Side-chain preferences of a nanobody against an AlpA family regulator

The target is an AlpA family phage regulatory protein from the Rhizobium/Agrobacterium group, and the binder is a 121-residue nanobody.

Target sequence: MKKLLNSRRFYRLSEILAPDGPIPISKSSWWNRVATGEFPSPVKLGPRTTAWRASDIEELIQRFEGGVNNER

Starting nanobody: QVQLQESGGGLVQPGGSLRLSCAASGFTFSNYPMYWVRQAPEKGLEWVSVIMYDGSDKYYADSVKGRFTVSRDNAKNTLYLQMNSLKPEDAAQYYCAKYDGLGSFRGKMVRGQGTQVTVSS

Backbone model:
Amino acid sequence: MKKLLNSRRFYRLSEILAPDGPIPISKSSWWNRVATGEFPSPVKLGPRTTAWRASDIEELIQRFEGGVNNER
Amino acid sequence: QVQLQESGGGLVQPGGSLRLSCAASGFTFSNYPMYWVRQAPEKGLEWVSVIMYDGSDKYYADSVKGRFTVSRDNAKNTLYLQMNSLKPEDAAQYYCAKYDGLGSFRGKMVRGQGTQVTVSS
Repeated sequence: MKKLLNSRRFYRLSEILAPDGPIPISKSSWWNRVATGEFPSPVKLGPRTTAWRASDIEELIQRFEGGVNNER
Repeated sequence: QVQLQESGGGLVQPGGSLRLSCAASGFTFSNYPMYWVRQAPEKGLEWVSVIMYDGSDKYYADSVKGRFTVSRDNAKNTLYLQMNSLKPEDAAQYYCAKYDGLGSFRGKMVRGQGTQVTVSS
């Protein structure tokens, strides 16, 4: 189940931010950082749906876990 | 093709009110969340508010909660920002904006030329 990382391709904000998701910041902080370009912009999936690609969220989490960027 | 034109800015006293408008064209307005952002001369871009497609979900920066109300009229392709109890720190160029919907860290914000809000004190 979790071994198939492609089983979920998109997350809604409630699935990204605490308490239901792994990133412990406020919605206000999230939207501010999206506006500045620090965080990924949303993907349009349809009416009343705002989502982010799982690959973008995983990249963001790796940035948090690695400090900033891993040395490349 | 995408065009966003802000209006309604001006000079106001502290505690006063203004209503900003944003006329949108060149895209299906009702399919996009719309954003208000602002920029003061010494500061970077600051997010103010977002309103979802049909206007049912609205979010605000902490600095404006309780004072600002975002709304939209999808039939008129118009976004609004009602600003009450204005403070000197609200003085800025205000932009309406959308994202291109492509997502990622490289997704682009599209914004208009802005409208200036000045709070005298």

The site on the target includes a helix carrying W31, V34 and A35, a loop stretch from G37 to R53, and a helix carrying D56, E59, L60 and R63. Numbering is sequential along each chain, with no antibody scheme applied. All structures and binding effects here are computed rather than measured. Each trial is compared with the baseline, the best design so far. Mutations come in pairs, so an outcome belongs to the pair.

In trial 1, Y99I with L102E makes the nanobody stickier in the prediction. Both sit in CDR3. I99 keeps the tyrosine's packing on target V34 but loses its hydrogen bonds and its contact with target S41 and P42. Where L102 offered a backbone hydrogen bond to target R53, E102 lies against target V43 and bonds to the K44 backbone. That new hold on the loop may outweigh the losses. Both mutations enter the baseline.

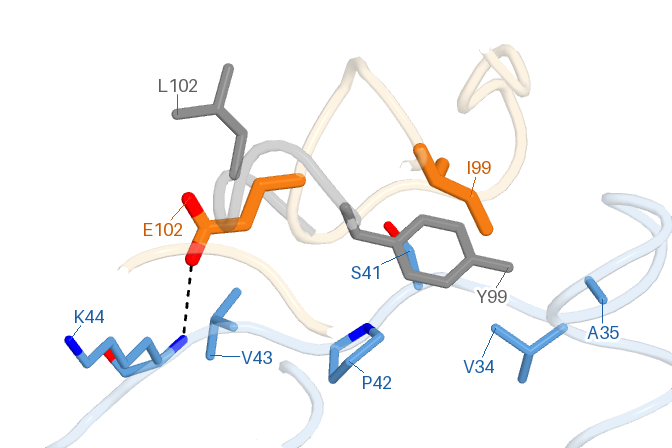
Y99I and L102E are shown near target V34, V43 and K44, with old side chains gray, new ones orange and target residues blue. In every panel, a dashed line is a polar contact in that particular model; the description keeps to bonds found in a majority of the models.

Trial 2, Y53D with E102I, sharply lowers predicted affinity. In the baseline, Y53 in CDR2 rests on target K44 and T50, and both it and E102 bond to the target's K44 backbone. The variant cannot be placed reliably, so there are no new contacts to explain the drop. The baseline stays.

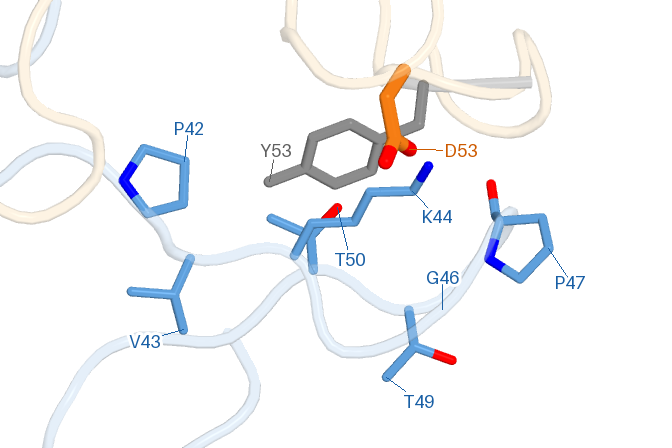
Y53D is shown near target K44, P47 and T50.

Trial 3, the Y53R and S104T variant, is modelled to bind far more weakly. R53 still touches target K44 but loses the tyrosine's hydrogen bond and its contact with target T50. In CDR3, S104 bonded through its backbone to target S41, whereas T104 finds no lasting partner. The salt bridge from binder D54 to target R48 also goes. Arginine may be a poor neighbour for this positively charged loop, and neither mutation is kept.

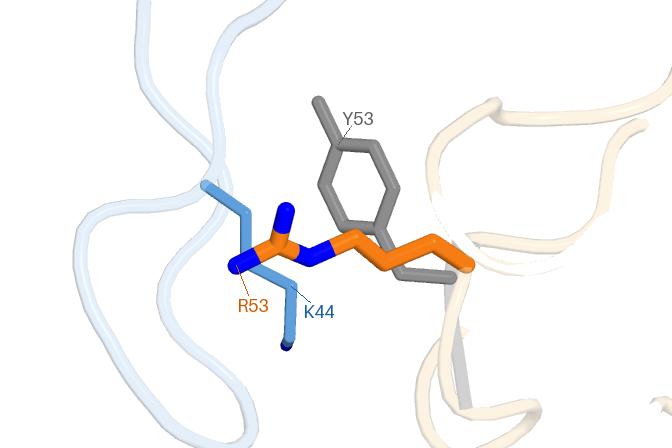
Y53R is shown beside target K44.

In trial 4, one would expect D54M with S104Y to bind about as tightly as the baseline. M54 in CDR2 keeps touching target P47 but gives up the salt bridge to target R48. Y104 only grazes the target, losing the backbone bonds to S41. Either those polar contacts are dispensable or the larger side chains compensate in ways the contacts don't show. The baseline is unchanged.

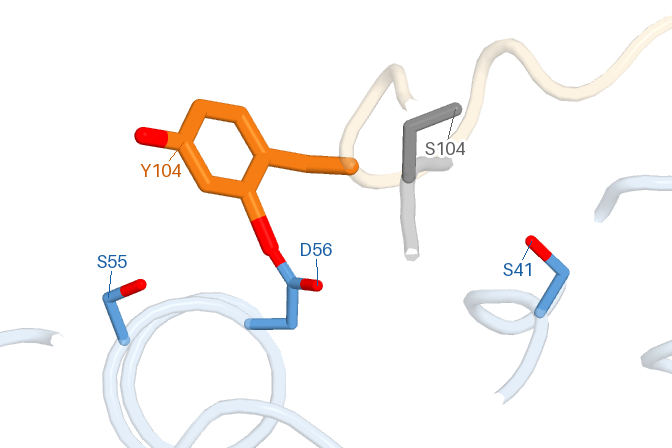
S104Y is shown with target S41, S55 and D56.

Should trial 5's M52S and Y59F be adopted, the target is predicted to be held far more weakly. Both original CDR2 residues lean on target W31, with M52 also reaching target T50 and Y59 target K27. No dependable pose emerges, so a thinner cover over the tryptophan is only a guess, and the missing hydroxyl could matter too. The pair is dropped.

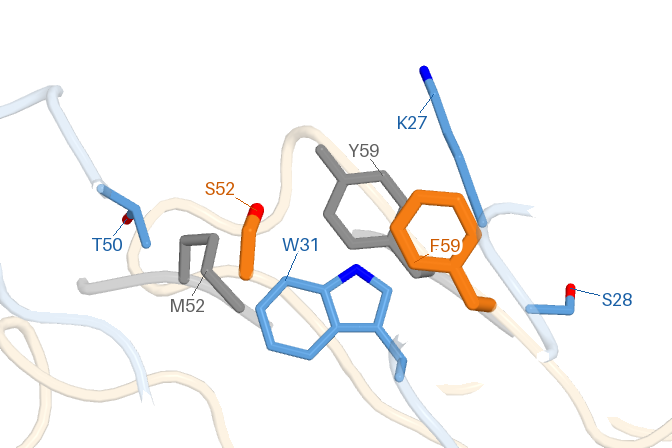
M52S and Y59F are shown around target K27, W31 and T50.

In trial 6, S30Q with Y53W has essentially no effect on computed binding. Position 30 in CDR1 bonds to target K44 through its backbone, which glutamine does too. W53 spreads across the target loop and hydrogen bonds to T50, while binder M109 loses target A35. A broader footprint at one position need not improve the whole, and the baseline stands.

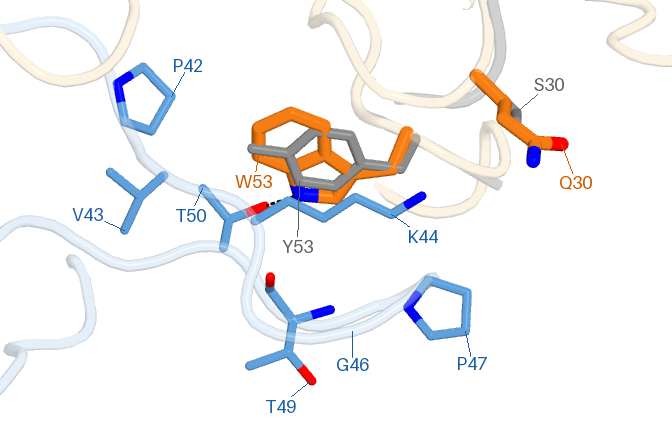
S30Q and Y53W are shown by target P42, K44, P47 and T50.

Trial 7, Y35W with I99Q, leaves the modelled nanobody about as sticky as before. W35 in CDR1 adds target V34 to the tyrosine's contacts with target W31 and A35. Q99 trades packing on that valine for a hydrogen bond to its backbone. The changes may offset each other, and neither is carried forward.

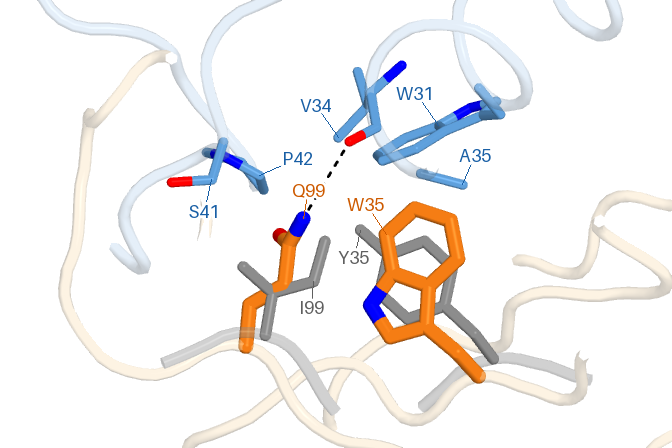
Y35W and I99Q are shown near target W31, V34 and A35.

Against the baseline, trial 8's Y53T and M109L lower predicted affinity. L109 in CDR3 sits on target A35 as methionine did. The short T53, however, only brushes the loop that tyrosine packed against, and binder E102 loses target V43 and K44. A looser hold on that loop is a plausible cause. The pair is set aside.

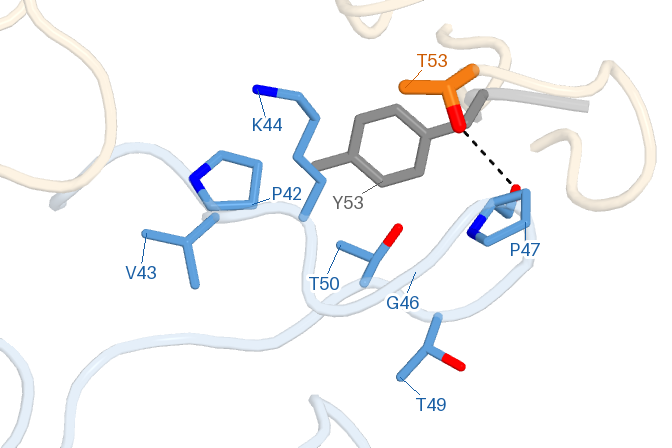
Y53T is shown near target K44, G46 and P47.

Trial 9, the G103Y and F105L variant, binds more weakly in the prediction. In CDR3, F105 spans target E38, F39 and P40 plus the helix from D56 to R63, whereas L105 reaches only target D56 and E59. Y103 rests on target R53 but loses glycine's backbone bonds to target S41 and P42. Either the underfilled patch or the lost bonds could be responsible, and the baseline remains.

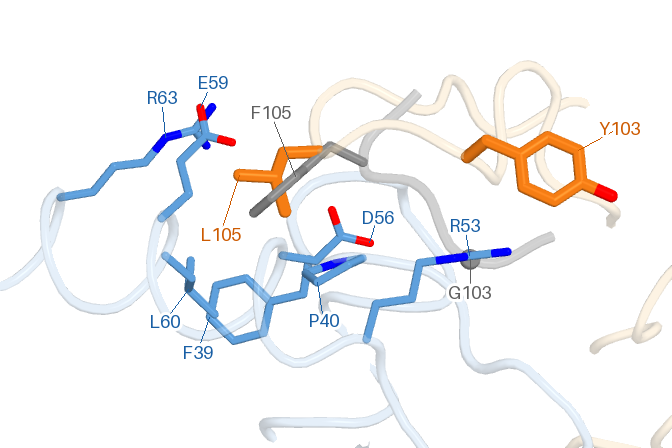
G103Y and F105L are shown with target F39, R53, D56 and E59.

In trial 10, Y35A with E102H would be expected to bind more weakly. Alanine loses the ring's packing on target W31 and hardly reaches target A35. H102 gives up glutamate's contacts with target V43 and K44 and just skims S41. The pose shifts and binder M52 also leaves target W31, suggesting effects beyond the two mutated sites. Neither mutation is retained.

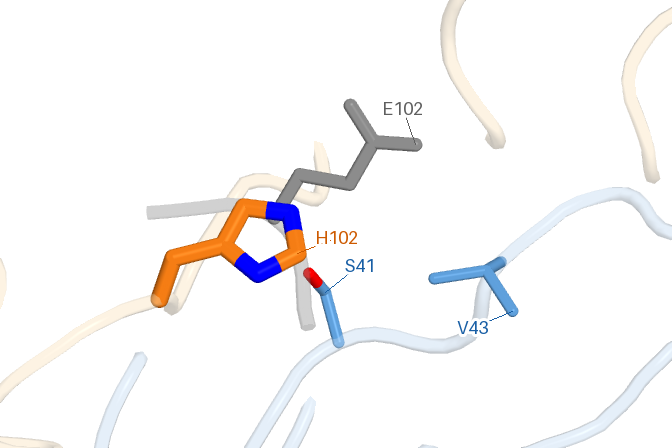
E102H is shown near target S41 and V43.

With trial 11's N31E and I99R, the predicted hold on the target is weaker. Position 31 in CDR1 goes from hydrogen bonding with target K44 to simply lying against it. R99 replaces packing on target V34 with bonds to the V34 and F39 backbones, but binder G103 and S104 lose their backbone pairing with the target loop. Accommodating arginine may disturb CDR3. The baseline stays.

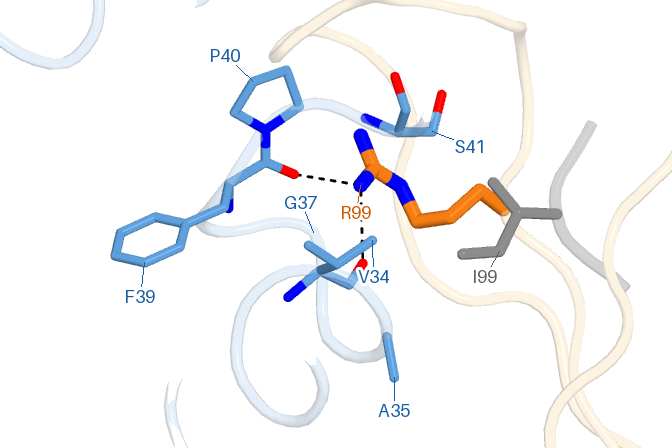
I99R is shown among target V34, G37, F39 and S41.

In trial 12, E102W with S104Y weakens modelled binding. W102 has no stable contact in place of glutamate's with target V43 and K44, and Y104 exchanges the bonds to target S41 for a faint touch on E59. Since S104Y was tolerated in trial 4, suspicion leans toward E102W, though neither is tested alone. Both are discarded.

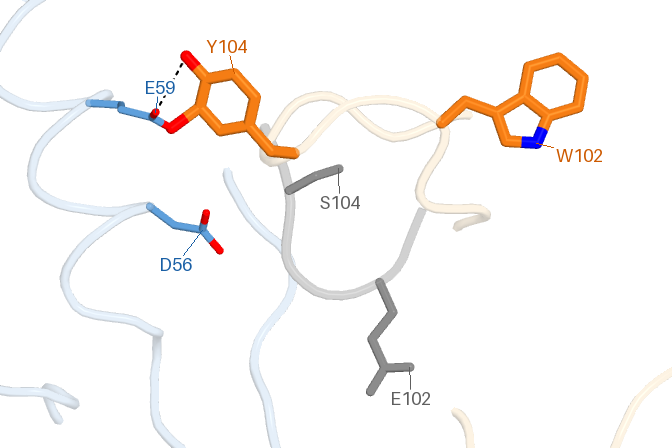
E102W and S104Y are shown with target D56 and E59.

Trial 13, V50T with G103H, leaves predicted stickiness about the same. Threonine in CDR2 is shaped much like valine and still meets target W31. H103 replaces the backbone bonds to target S41 and P42 with packing and a hydrogen bond on target R53, perhaps an even trade. The baseline does not change.

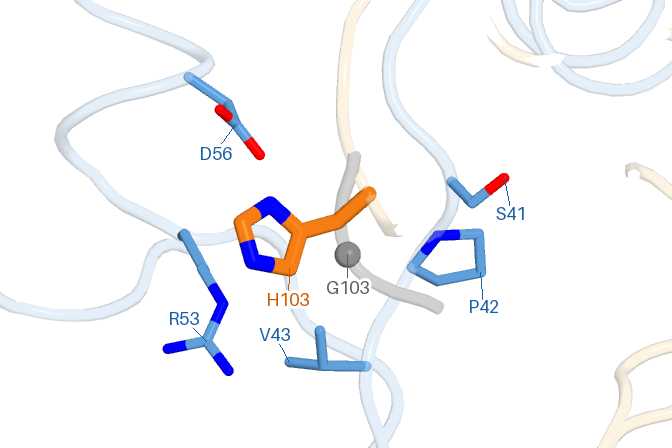
G103H is shown near target S41, P42 and R53.

In trial 14, P33E with I99N raises predicted affinity. P33 in CDR1 scarcely reached target P42, while E33 lies against target W31 and T50 and hydrogen bonds to the latter. Position 99 moves its contact from target V34 to P42. Glutamate's length and polar tip may let it link the target's helix and loop, although nearby contacts rearrange too. Both mutations join E102 in the baseline.

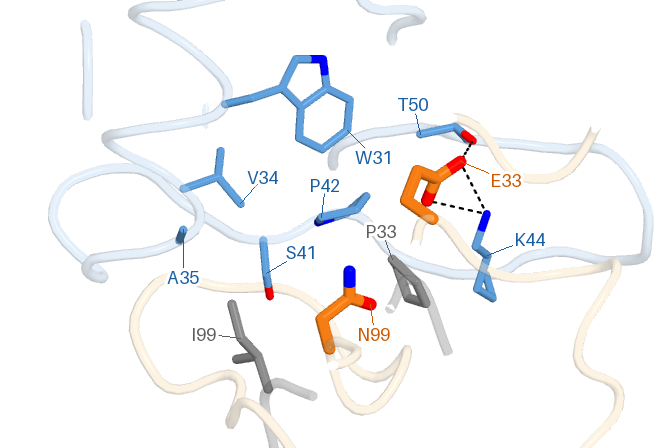
P33E and I99N are shown with target W31, V34, P42 and T50.

Trial 15, the N31E and N99Y variant, is computed to bind more strongly. E31 keeps asparagine's contact with target P47 and adds a bond from its own backbone to target K44. Where N99 touched target P42, the restored tyrosine covers target V34 and S41 and bonds to the V34 backbone. N31E was also in trial 11's weaker variant, so the accompanying residues appear to matter. This becomes the baseline.

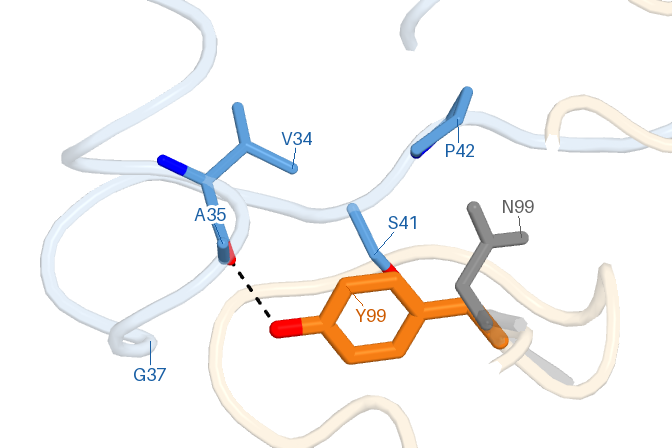
N99Y is shown near target V34, S41 and P42.

In trial 16, one would expect Y53F with G101S to bind more weakly. F53 rests on target R48, just as tyrosine does in this baseline. In CDR3, S101 loses glycine's backbone pairing with target K44, possibly because that geometry leaves little room for a side chain. The pair is not kept.

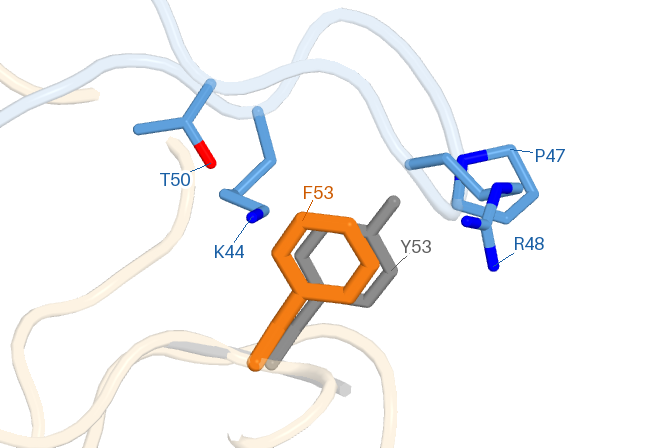
Y53F is shown by target K44, P47, R48 and T50.

Should trial 17's E33S and F105I be adopted, the expected hold is far weaker. E33 touched target W31, and F105 covered target F39, P40 and the adjoining helix. Smaller side chains may leave both patches underfilled, but the variant has no trustworthy pose to confirm that. The baseline stands.

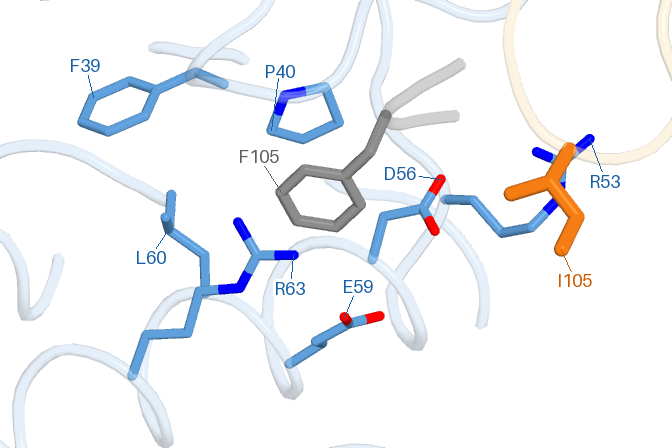
F105I is shown with target F39, P40, L60 and R63.

In trial 18, Y99L with E102S weakens predicted binding. L99 keeps target S41 but loses both the packing and the hydrogen bond at target V34. E102, in this baseline, bonds through its backbone to target R53, which S102 only grazes. Binder G101 also loses its pairing with target K44, suggesting a less well seated CDR3. Neither mutation is adopted.

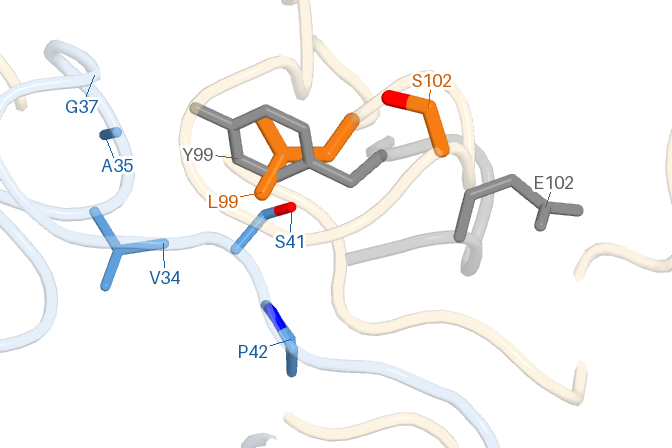
Y99L and E102S are shown near target V34, S41 and P42.

In trial 19, Y99R with E102S makes the modelled nanobody far less sticky. R99 bonds to the target's V34 and F39 backbones but lacks tyrosine's packing, and S102 has no settled contact. Binder E31 and E33 lose their previous partners as well. Trial 18 shares E102S, so the larger drop points to arginine suiting position 99 less than leucine, perhaps because its charge is costly to bury. The baseline is kept.

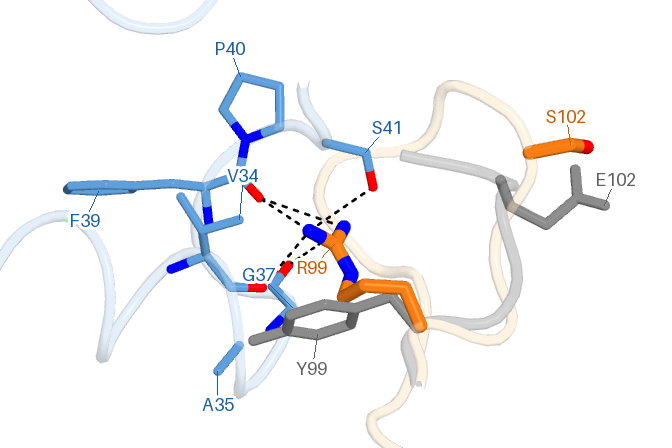
Y99R and E102S are shown near target V34, G37 and F39.

The best design overall comes from trial 15. It differs from the start by N31E, P33E and L102E, with position 99 back at tyrosine. It is predicted to bind far better than the start, with moderate confidence in the modelled interface.

Final nanobody: QVQLQESGGGLVQPGGSLRLSCAASGFTFSEYEMYWVRQAPEKGLEWVSVIMYDGSDKYYADSVKGRFTVSRDNAKNTLYLQMNSLKPEDAAQYYCAKYDGEGSFRGKMVRGQGTQVTVSS

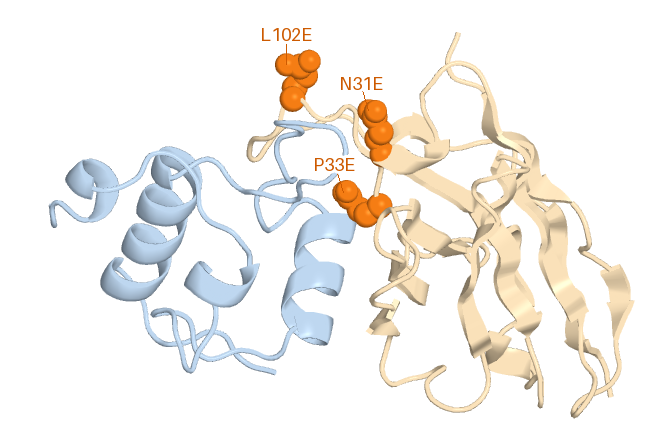
The whole final complex is shown with the target pale blue, the binder pale orange and the side chains that differ from the start as orange spheres.

The predictions favor a binder that surrounds target W31 with aromatic and hydrophobic side chains, here Y35, framework W47, V50, M52 and Y59. They also favor phenylalanine at binder position 105, spanning target F39, P40 and the helix from D56 to R63. Pairs that shrink binder position 35, 52 or 105 all fare worse.

Along the target loop, the favored combination is glutamate at binder positions 31, 33 and 102, with glycine at 101 for backbone pairing. Charge alone is unlikely to explain this, since those glutamates end up contributing packing and backbone bonds. Position 53 does best with tyrosine or tryptophan. Position 99 accepts several uncharged residues, with tyrosine supplying both packing and a hydrogen bond at target V34. The predictions argue against arginine at 53 or 99, short side chains at 53 and replacing E102, with the caution that these preferences all come from paired mutations.